Nanobody design against a Bacteroidota nuclear transport factor 2 family protein

Target sequence: MKKTIFIGLITLFTASIGFSQTKEQNAIKQTIISFSKAADKNDTKALDTYLDDNYRVVMNRLFGSKKVVVLPKSAYLDKIRTKEWGGDTRKVTFENVIVNNTAASAKVIFKGTKATFVSLINMVKDTNGNWKLISDTPMVK

Starting nanobody, numbered sequentially rather than by an antibody scheme: EVQLVESGGGVVQPGGSLRLSCVASRIDFASLPFAWYRQTPGNQRDWLATILGHGYTKYADSVKGRFTVSRDNAKNTVYLQMNSLRPEDTALYYCRDFFGEYWGQGTLVTVSS

A model of the two together, with the target as the first chain:
């Protein structure tokens, strides 16, 4: 009887943990999909809502640069606003989503009409319980 | 502190040409991409062209085939050659390093008949 009760309690505990992780992973995926759609539409107002105030794109020797370049949120939004970036129709797929309390990471494939990017994205959960993008480290595939 | 100075603007007739220059200082110029933008009164700045450190170029559809961006790394200078100019090309033209947050004063181009 004690062993059966212990097994039942452990199973219930692990099921609850699994459900909670799945719920958070789905929220993160939906936020990234919404972020991608907003960028494709050049909708900077919507983009602002998915991005933490300290959001940055970290580019390691992309676009002809010989160094690491960090693009803060305001500069990223400017490129979307001016249509230098955005205006594509990207398909979003996920390879990994890892949740660690109020932080998370995702490996995300953005397949566009002109290029495919594989991004390592970091997420943070704000005090209202909403997931926000805090960083993106993209590579061209 | 990075400084970008645009020049070469002026008044031209429709169909005319201008070459804009952007001189950069206090920067590792050869390692950075640069871009050209323009702005009309009451409107946001629009992106026109990008040139990467290795010389690769990209253009907005509105200027493709008429404008050419180039760079001279020895002179820390980016150029915008503007051909077949139209009245709607009248604007204040800016250069900025591709990743930078700051704008220069710009150079005015007026295309009028």
């Amino acid at each position: 009887m004690k062993k059966t009760i212990f097994i039942g309690l452990i199973t219930l505990f692990t099921a609850s943990i699994g459900f909670s992780q799945t719920k958070e992973q789905n929220a993160i995926k939906q936020t990234i999909i919404s972020f991608s759609k907003a960028a494709d539409k050049n909708d900077t107002k919507a983009l602002d809502t998915y991005l933490d105030d300290n959001y940055r794109v970290v580019m390691n020797r992309l676009f002809g640069s010989k160094k690491v370049v960090v693009l803060p949120k305001s500069a990223y939004l400017d490129k979307i606003r001016t249509k230098e970036w955005g205006g594509d129709t990207r398909k979003v797929t996920f390879e990994n989503v890892i949740v660690n309390n109020t932080a998370a990471s995702a490996k995300v494939i953005f397949k566009g009409t002109k290029a495919t990017f594989v991004s390592l994205i970091n997420m943070v959960k704000d005090t209202n319980g909403n997931w926000k993008l805090i960083s993106d480290t993209p590579m061209v595939k | 502190e990075v400084q970008l100075v645009e020049s070469g603007g002026g008044v031209v007739q429709p169909g005319g040409s201008l070459r804009l220059s952007c001189v950069a200082s206090r920067i590792d110029f050869a390692s950075l991409p640069f871009a050209w933008y323009r702005q009309t009164p009451g409107n946001q700045r629009d992106w026109l062209a990008t040139i990467l450190g290795h010389g690769y170029t990209k253009y907005a559809d509105s200027v493709k085939g008429r404008f050419t961006v180039s760079r001279d790394n020895a002179k820390n200078t980016v150029y915008l050659q503007m051909n077949s100019l139209r009245p709607e090309d009248t604007a204040l033209y800016y250069c900025r390093d591709f990743f930078g947050e700051y704008w220069g004063q710009g150079t005015l181009v007026t295309v009028s008949s």

All structures and binding changes described here are computed predictions, not measurements.

1. G53Y/R96Y sends computed binding down. In the starting nanobody, G53 of CDR2 only grazes the target loop at F63 and G64, while R96 of CDR3 forms a salt bridge with D78 on a target helix. Tyrosine cannot supply that positive charge, and a ring replacing glycine may crowd the loop. The variant has no reliable predicted placement, so either edit could be responsible. The starting design remains the parent sequence.

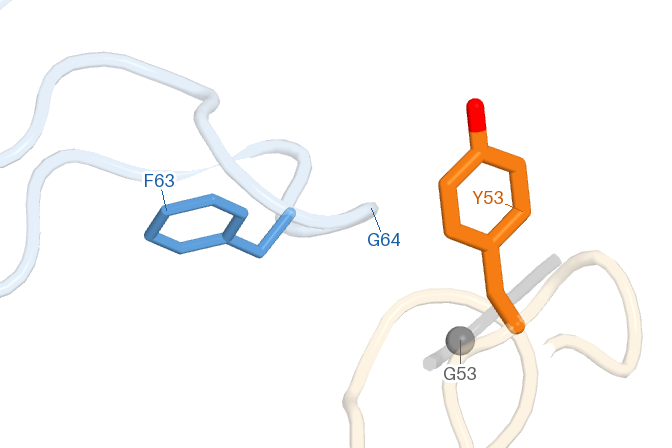
G53Y beside target F63 and G64, with the old side chain in gray, the new one in orange and target residues in blue. Throughout, dashed lines are the polar contacts of just the one model drawn; some don't hold up in repeat predictions, and the text doesn't count them.

2. With S31R/F98L, computed binding goes down. S31 in CDR1 lies at the edge of the target's G64 to K67 stretch, where an arginine might be repelled by K66 and K67. The binder's F98 rests against target F63, K79, E84 and W85 and makes a backbone hydrogen bond to K79, and leucine offers less surface to fill that space. Both explanations are tentative because the complex is not confidently modelled. Neither edit is kept.

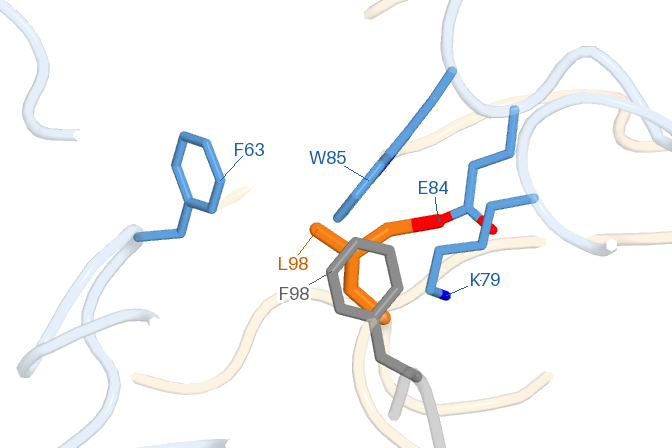
F98L shown with target F63, K79, E84 and W85.

3. F98W/F99L raises computed binding. The new W98 stays against target F63, K79 and W85, reaches M59, and hydrogen bonds to E84, although the backbone bond to K79 is no longer seen. Tryptophan plausibly suits this pocket because it combines a broad ring with an NH donor. L99 only skims target V69, V70 and L71, whereas F99 lay firmly on M59, V69 and L71. The binder's framework W47 also gains a backbone-to-backbone hydrogen bond with target T82. The contacts point toward W98, but the edits are not separated, and both enter the parent sequence.

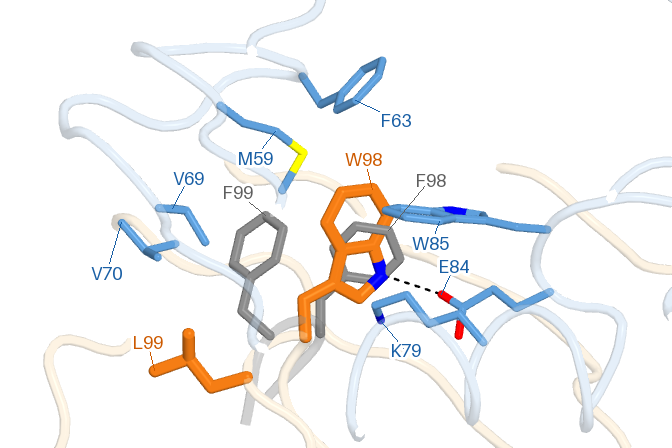
F98W/F99L among target M59, F63, V69, V70, K79, E84 and W85.

4. Computed binding falls sharply with H54N/W98K. In the parent sequence, H54 leans on target G64 and W98 fills the largely nonpolar pocket by target M59, F63 and W85. Lysine might pair with target E84, but it removes the ring and brings a positive charge near target K79. That seems the likelier cause, though H54N may contribute and no dependable structure emerges. The parent sequence stands.

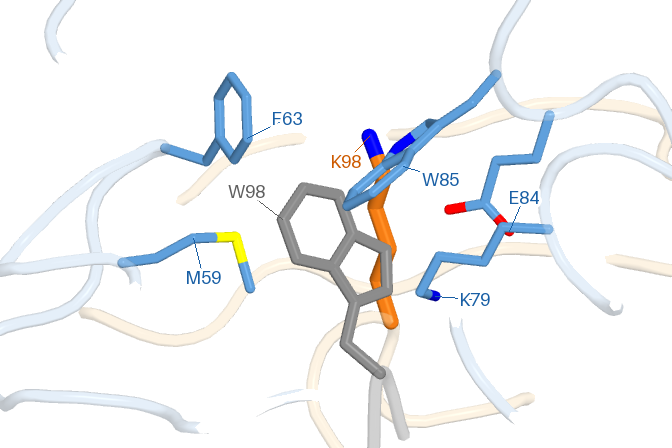
W98K with target M59, F63, K79, E84 and W85.

5. L52P leaves computed binding essentially unchanged. Leucine at this CDR2 position sits against target F63, while proline only brushes F63 and G64. Other contacts appear: the binder's S31 and G53 form backbone-to-backbone hydrogen bonds with target K66 and G64, respectively, and its P33 meets target S65. These may offset the lost side-chain packing. The parent sequence retains L52.

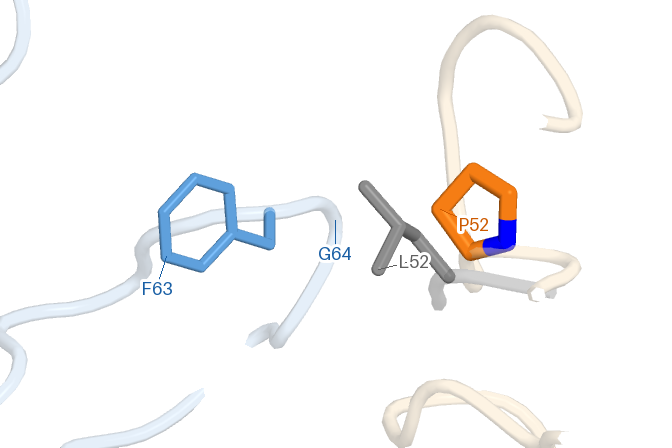
L52P near target F63 and G64.

6. L52F takes computed binding up. The binder residue contacts target F63 both before and after, so no new partner explains the gain. A reasonable inference is that one aromatic ring fits another more fully than leucine or proline does. F52 joins the parent sequence.

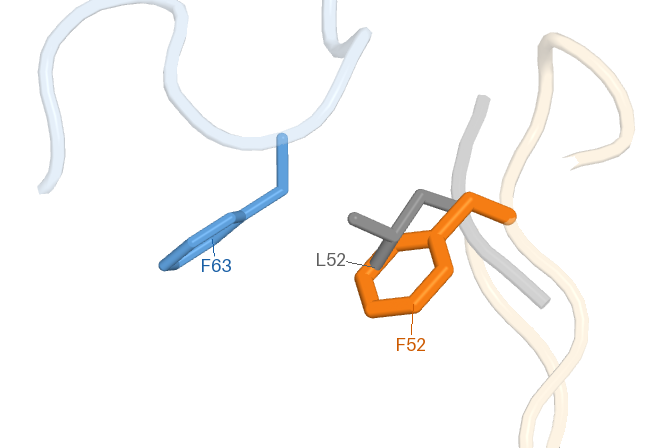
L52F beside target F63.

7. For G53D/E101I, computed binding goes up. G53 has no consistent target contact in the parent sequence, whereas D53 lies against target S65 and hydrogen bonds to it, a natural role for a short carboxylate beside a polar loop. In CDR3, E101 grazes target S74, and I101 lightly meets both S74 and A75. Removing a negative charge near the helix bearing target D78 may also help. Elsewhere, the binder's S31 gains contact with target K67 and its Y56 with F63, while its W98 trades F63 for V69. Neither edit can be credited alone, and both are carried forward.

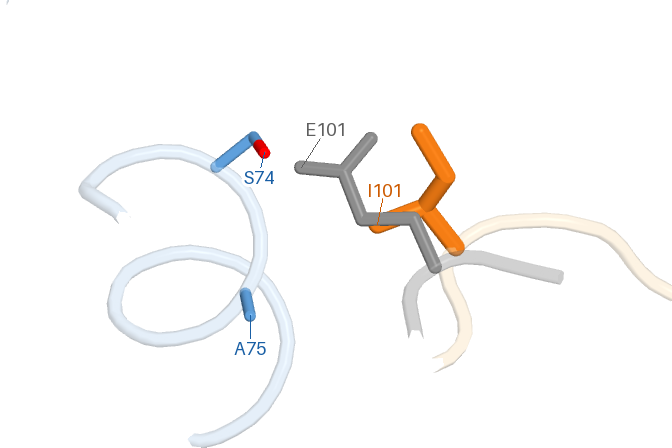
E101I next to target S74 and A75.

8. S31R/F52D brings a large drop in computed binding. The parent sequence has S31 against target K67 and F52 against target F63. The edits would put like charges together at the first site and a carboxylate against a nonpolar ring at the second. S31R has now appeared in two variants with lower computed binding, but never alone, and this one yields no trustworthy placement. Both edits are dropped.

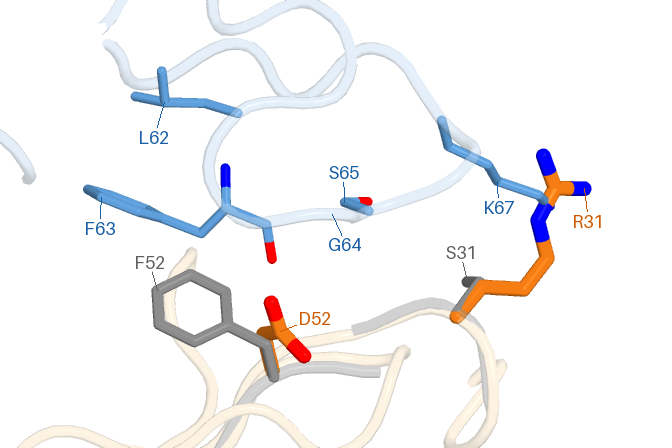
S31R/F52D laid onto the earlier design's pose, with target L62, F63, G64, S65 and K67.

9. Under F52I/W98D, computed binding goes down steeply. Isoleucine removes the ring facing target F63. Aspartate replaces a tryptophan that contacts target M59, V69, K79 and W85 and hydrogen bonds to E84 and, through the backbone, to K79. A small acid would probably leave that pocket underfilled and repel E84. The model cannot place this variant with confidence, so the share of each edit is unknown. The parent sequence is unchanged.

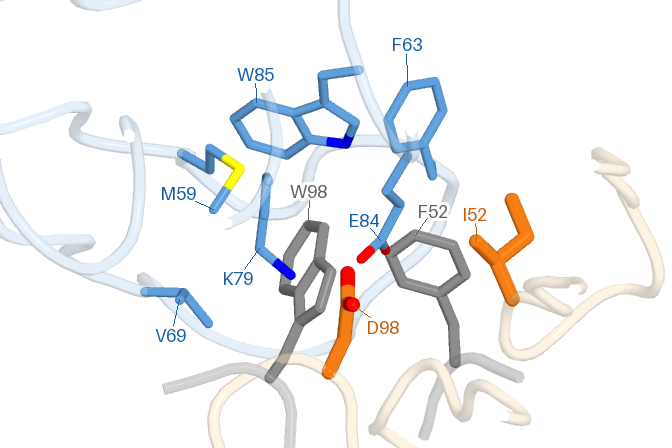
F52I/W98D with target M59, F63, V69, K79, E84 and W85.

10. The reversion F52L lowers computed binding. Leucine still reaches target F63, but the binder's W98 loses its contact with target V69. Together with variant 6, this shows a predicted preference for phenylalanine over leucine in two different backgrounds, perhaps because the ring also helps seat the neighbouring CDR3. F52 stays.

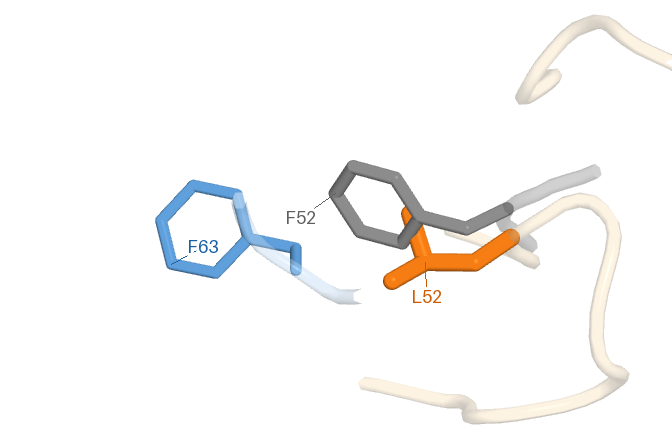
F52L beside target F63.

11. Computed binding goes down with W98V/L99V. V98 makes only glancing contact with target V69, L71, A75 and K79, giving up tryptophan's packing against M59 and W85 and its hydrogen bonds to K79 and E84. V99 keeps target L71 but loses V69. Both side chains remain hydrophobic, which suggests that nonpolar character is not enough here without reach. The parent sequence keeps W98 and L99.

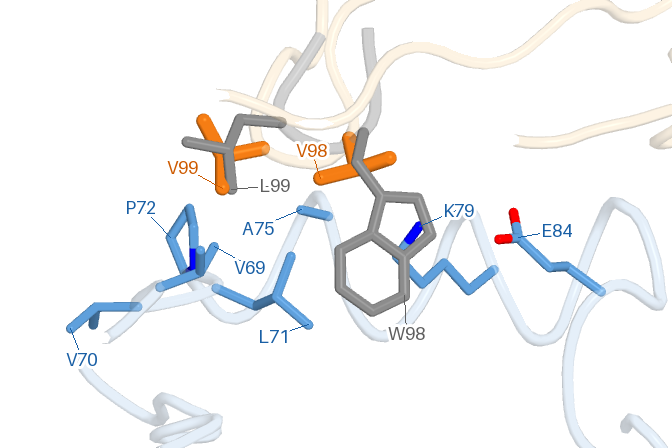
W98V/L99V with target V69, V70, L71, P72, A75, K79 and E84.

12. Y56S makes no appreciable difference to computed binding. The CDR2 tyrosine lies against target F63, which serine hardly reaches. The binder's W98 regains contact with F63, possibly compensating. The ring at 56 looks dispensable in this background, but with no gain the parent sequence retains it.

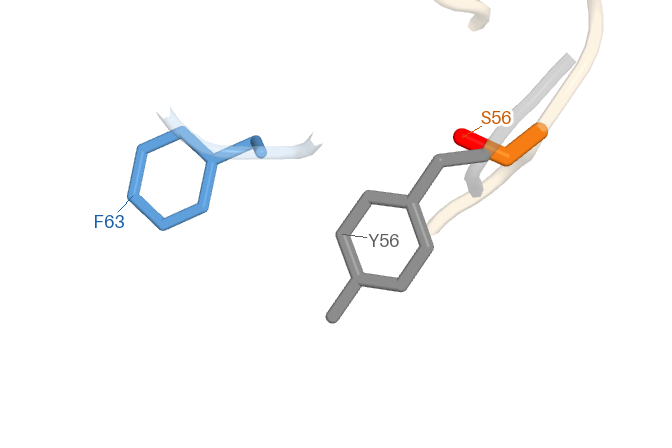
Y56S near target F63.

13. With H54T, computed binding rises. Histidine rests on target G64, while threonine contacts G64 and S65 and hydrogen bonds to the backbone of F63. Its short, hydroxyl-bearing side chain probably lets CDR2 settle closer to this loop. The binder's F52 and W98 both gain target L62, and its K58 gains F63. The improvement comes despite the binder's Y37 losing its hydrogen bond to E84, D53 its packing against S65 and L99 its contact with L71. T54 enters the parent sequence.

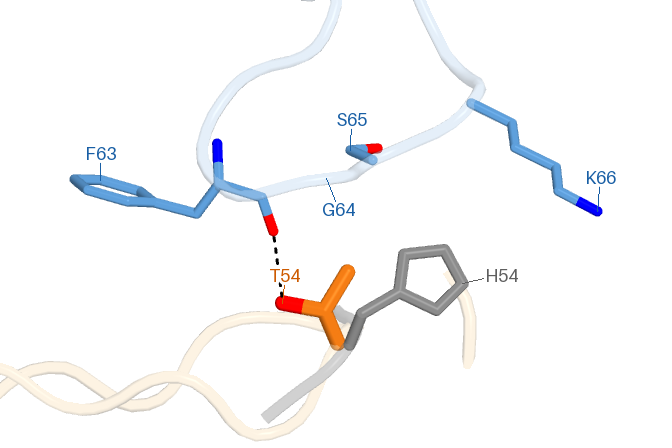
H54T alongside target F63, G64, S65 and K66.

14. T50S/Y56S cuts computed binding substantially. T50 in CDR2 hydrogen bonds to target E84, but S50 barely reaches it, and S56 has no lasting contact where Y56 met target F63. The binder also loses the F52 contact with L62, the K58 contact with F63 and the T54 bond to the F63 backbone. Recovering the Y37 bond to E84, W98 contact with F63 and L99 contact with L71 does not make up for this. The neutral result for Y56S alone casts suspicion on T50S, although that result predates T54. Neither edit is adopted.

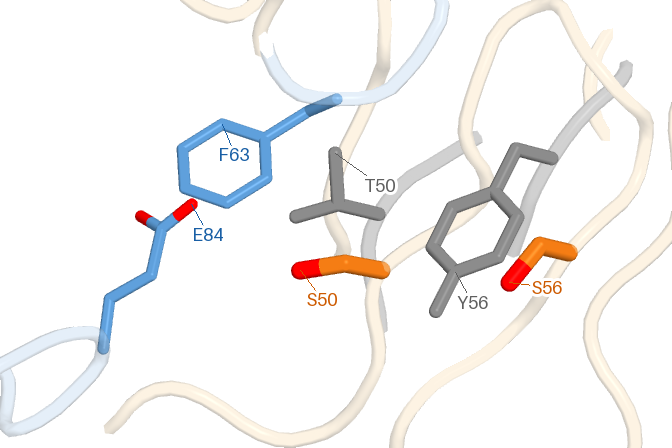
T50S/Y56S with target F63 and E84.

15. Computed binding goes down markedly for T50S/D53Q. Here S50 keeps the hydrogen bond to target E84, while Q53 touches target S65 without the bond that D53 made. Again the binder's F52 loses L62 and its T54 loses the F63 backbone bond, this time along with S65 contact, while Y37 regains its bond to E84 and W98 its contact with F63. Since both T50S variants share much of this pattern, threonine's methyl group may help position CDR2, beyond any bond its hydroxyl makes. T50S is never tested alone, however, and D53Q may add to the loss. The parent sequence holds.

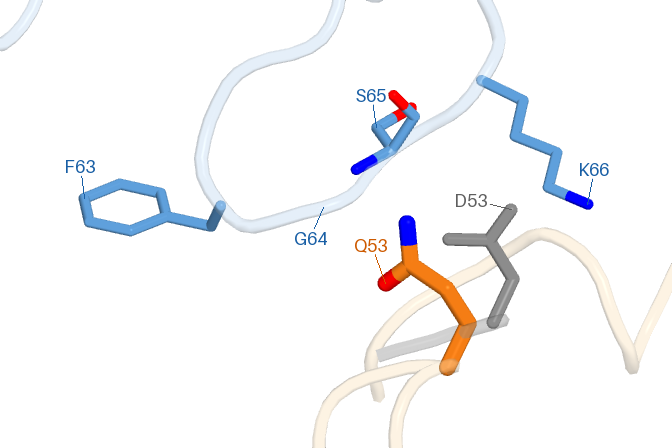
D53Q beside target F63, G64, S65 and K66.

The best design overall is variant 13, which carries L52F/G53D/H54T/F98W/F99L/E101I. Its computed binding is far above that of the start, and its interface is confidently predicted.

Final sequence: EVQLVESGGGVVQPGGSLRLSCVASRIDFASLPFAWYRQTPGNQRDWLATIFDTGYTKYADSVKGRFTVSRDNAKNTVYLQMNSLRPEDTALYYCRDWLGIYWGQGTLVTVSS

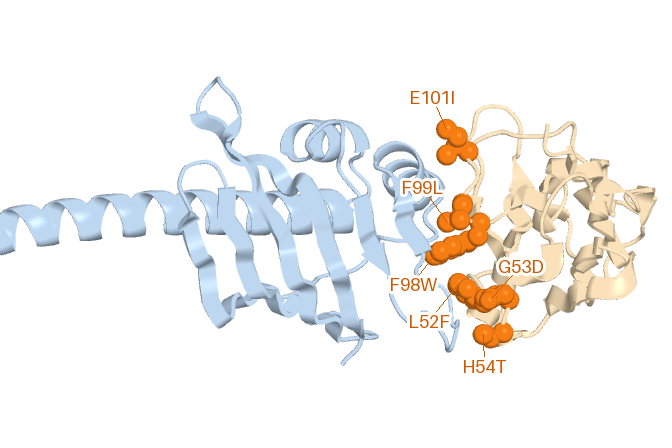
The final complex, with the target in pale blue, the binder in pale orange and side chains that differ from the start as orange spheres.

The predictions favor a binder that fills the target's nonpolar pocket and follows the adjacent loop closely. At binder position 98, they favor a large aromatic residue, with tryptophan contacting target M59, L62, K79 and W85 and hydrogen bonding to E84. Along the target's L62 to S65 loop, they favor phenylalanine at binder position 52 and threonine at 54, the two gains shown by single edits. Short polar partners complete this surface, with binder D53 bonding to target S65 and binder T50 to E84.

Around that core, the favored design keeps the salt bridge from binder R96 to target D78, and nonpolar L99 and I101 against target V69 and S74/A75, respectively. Its framework contributes too, with Y37, W47 and W103 against target T82, Q44 against R81 and D61 paired with K114, though none of these positions is varied. Binder position 56 appears more tolerant, at least before T54 is introduced.

The predictions disfavor returning to leucine at binder position 52. On the less certain evidence of paired edits, they also argue against smaller or charged residues at 98, aspartate at 52, serine at 50, arginine at 31, glutamine or tyrosine at 53, and losing the positive charge at 96.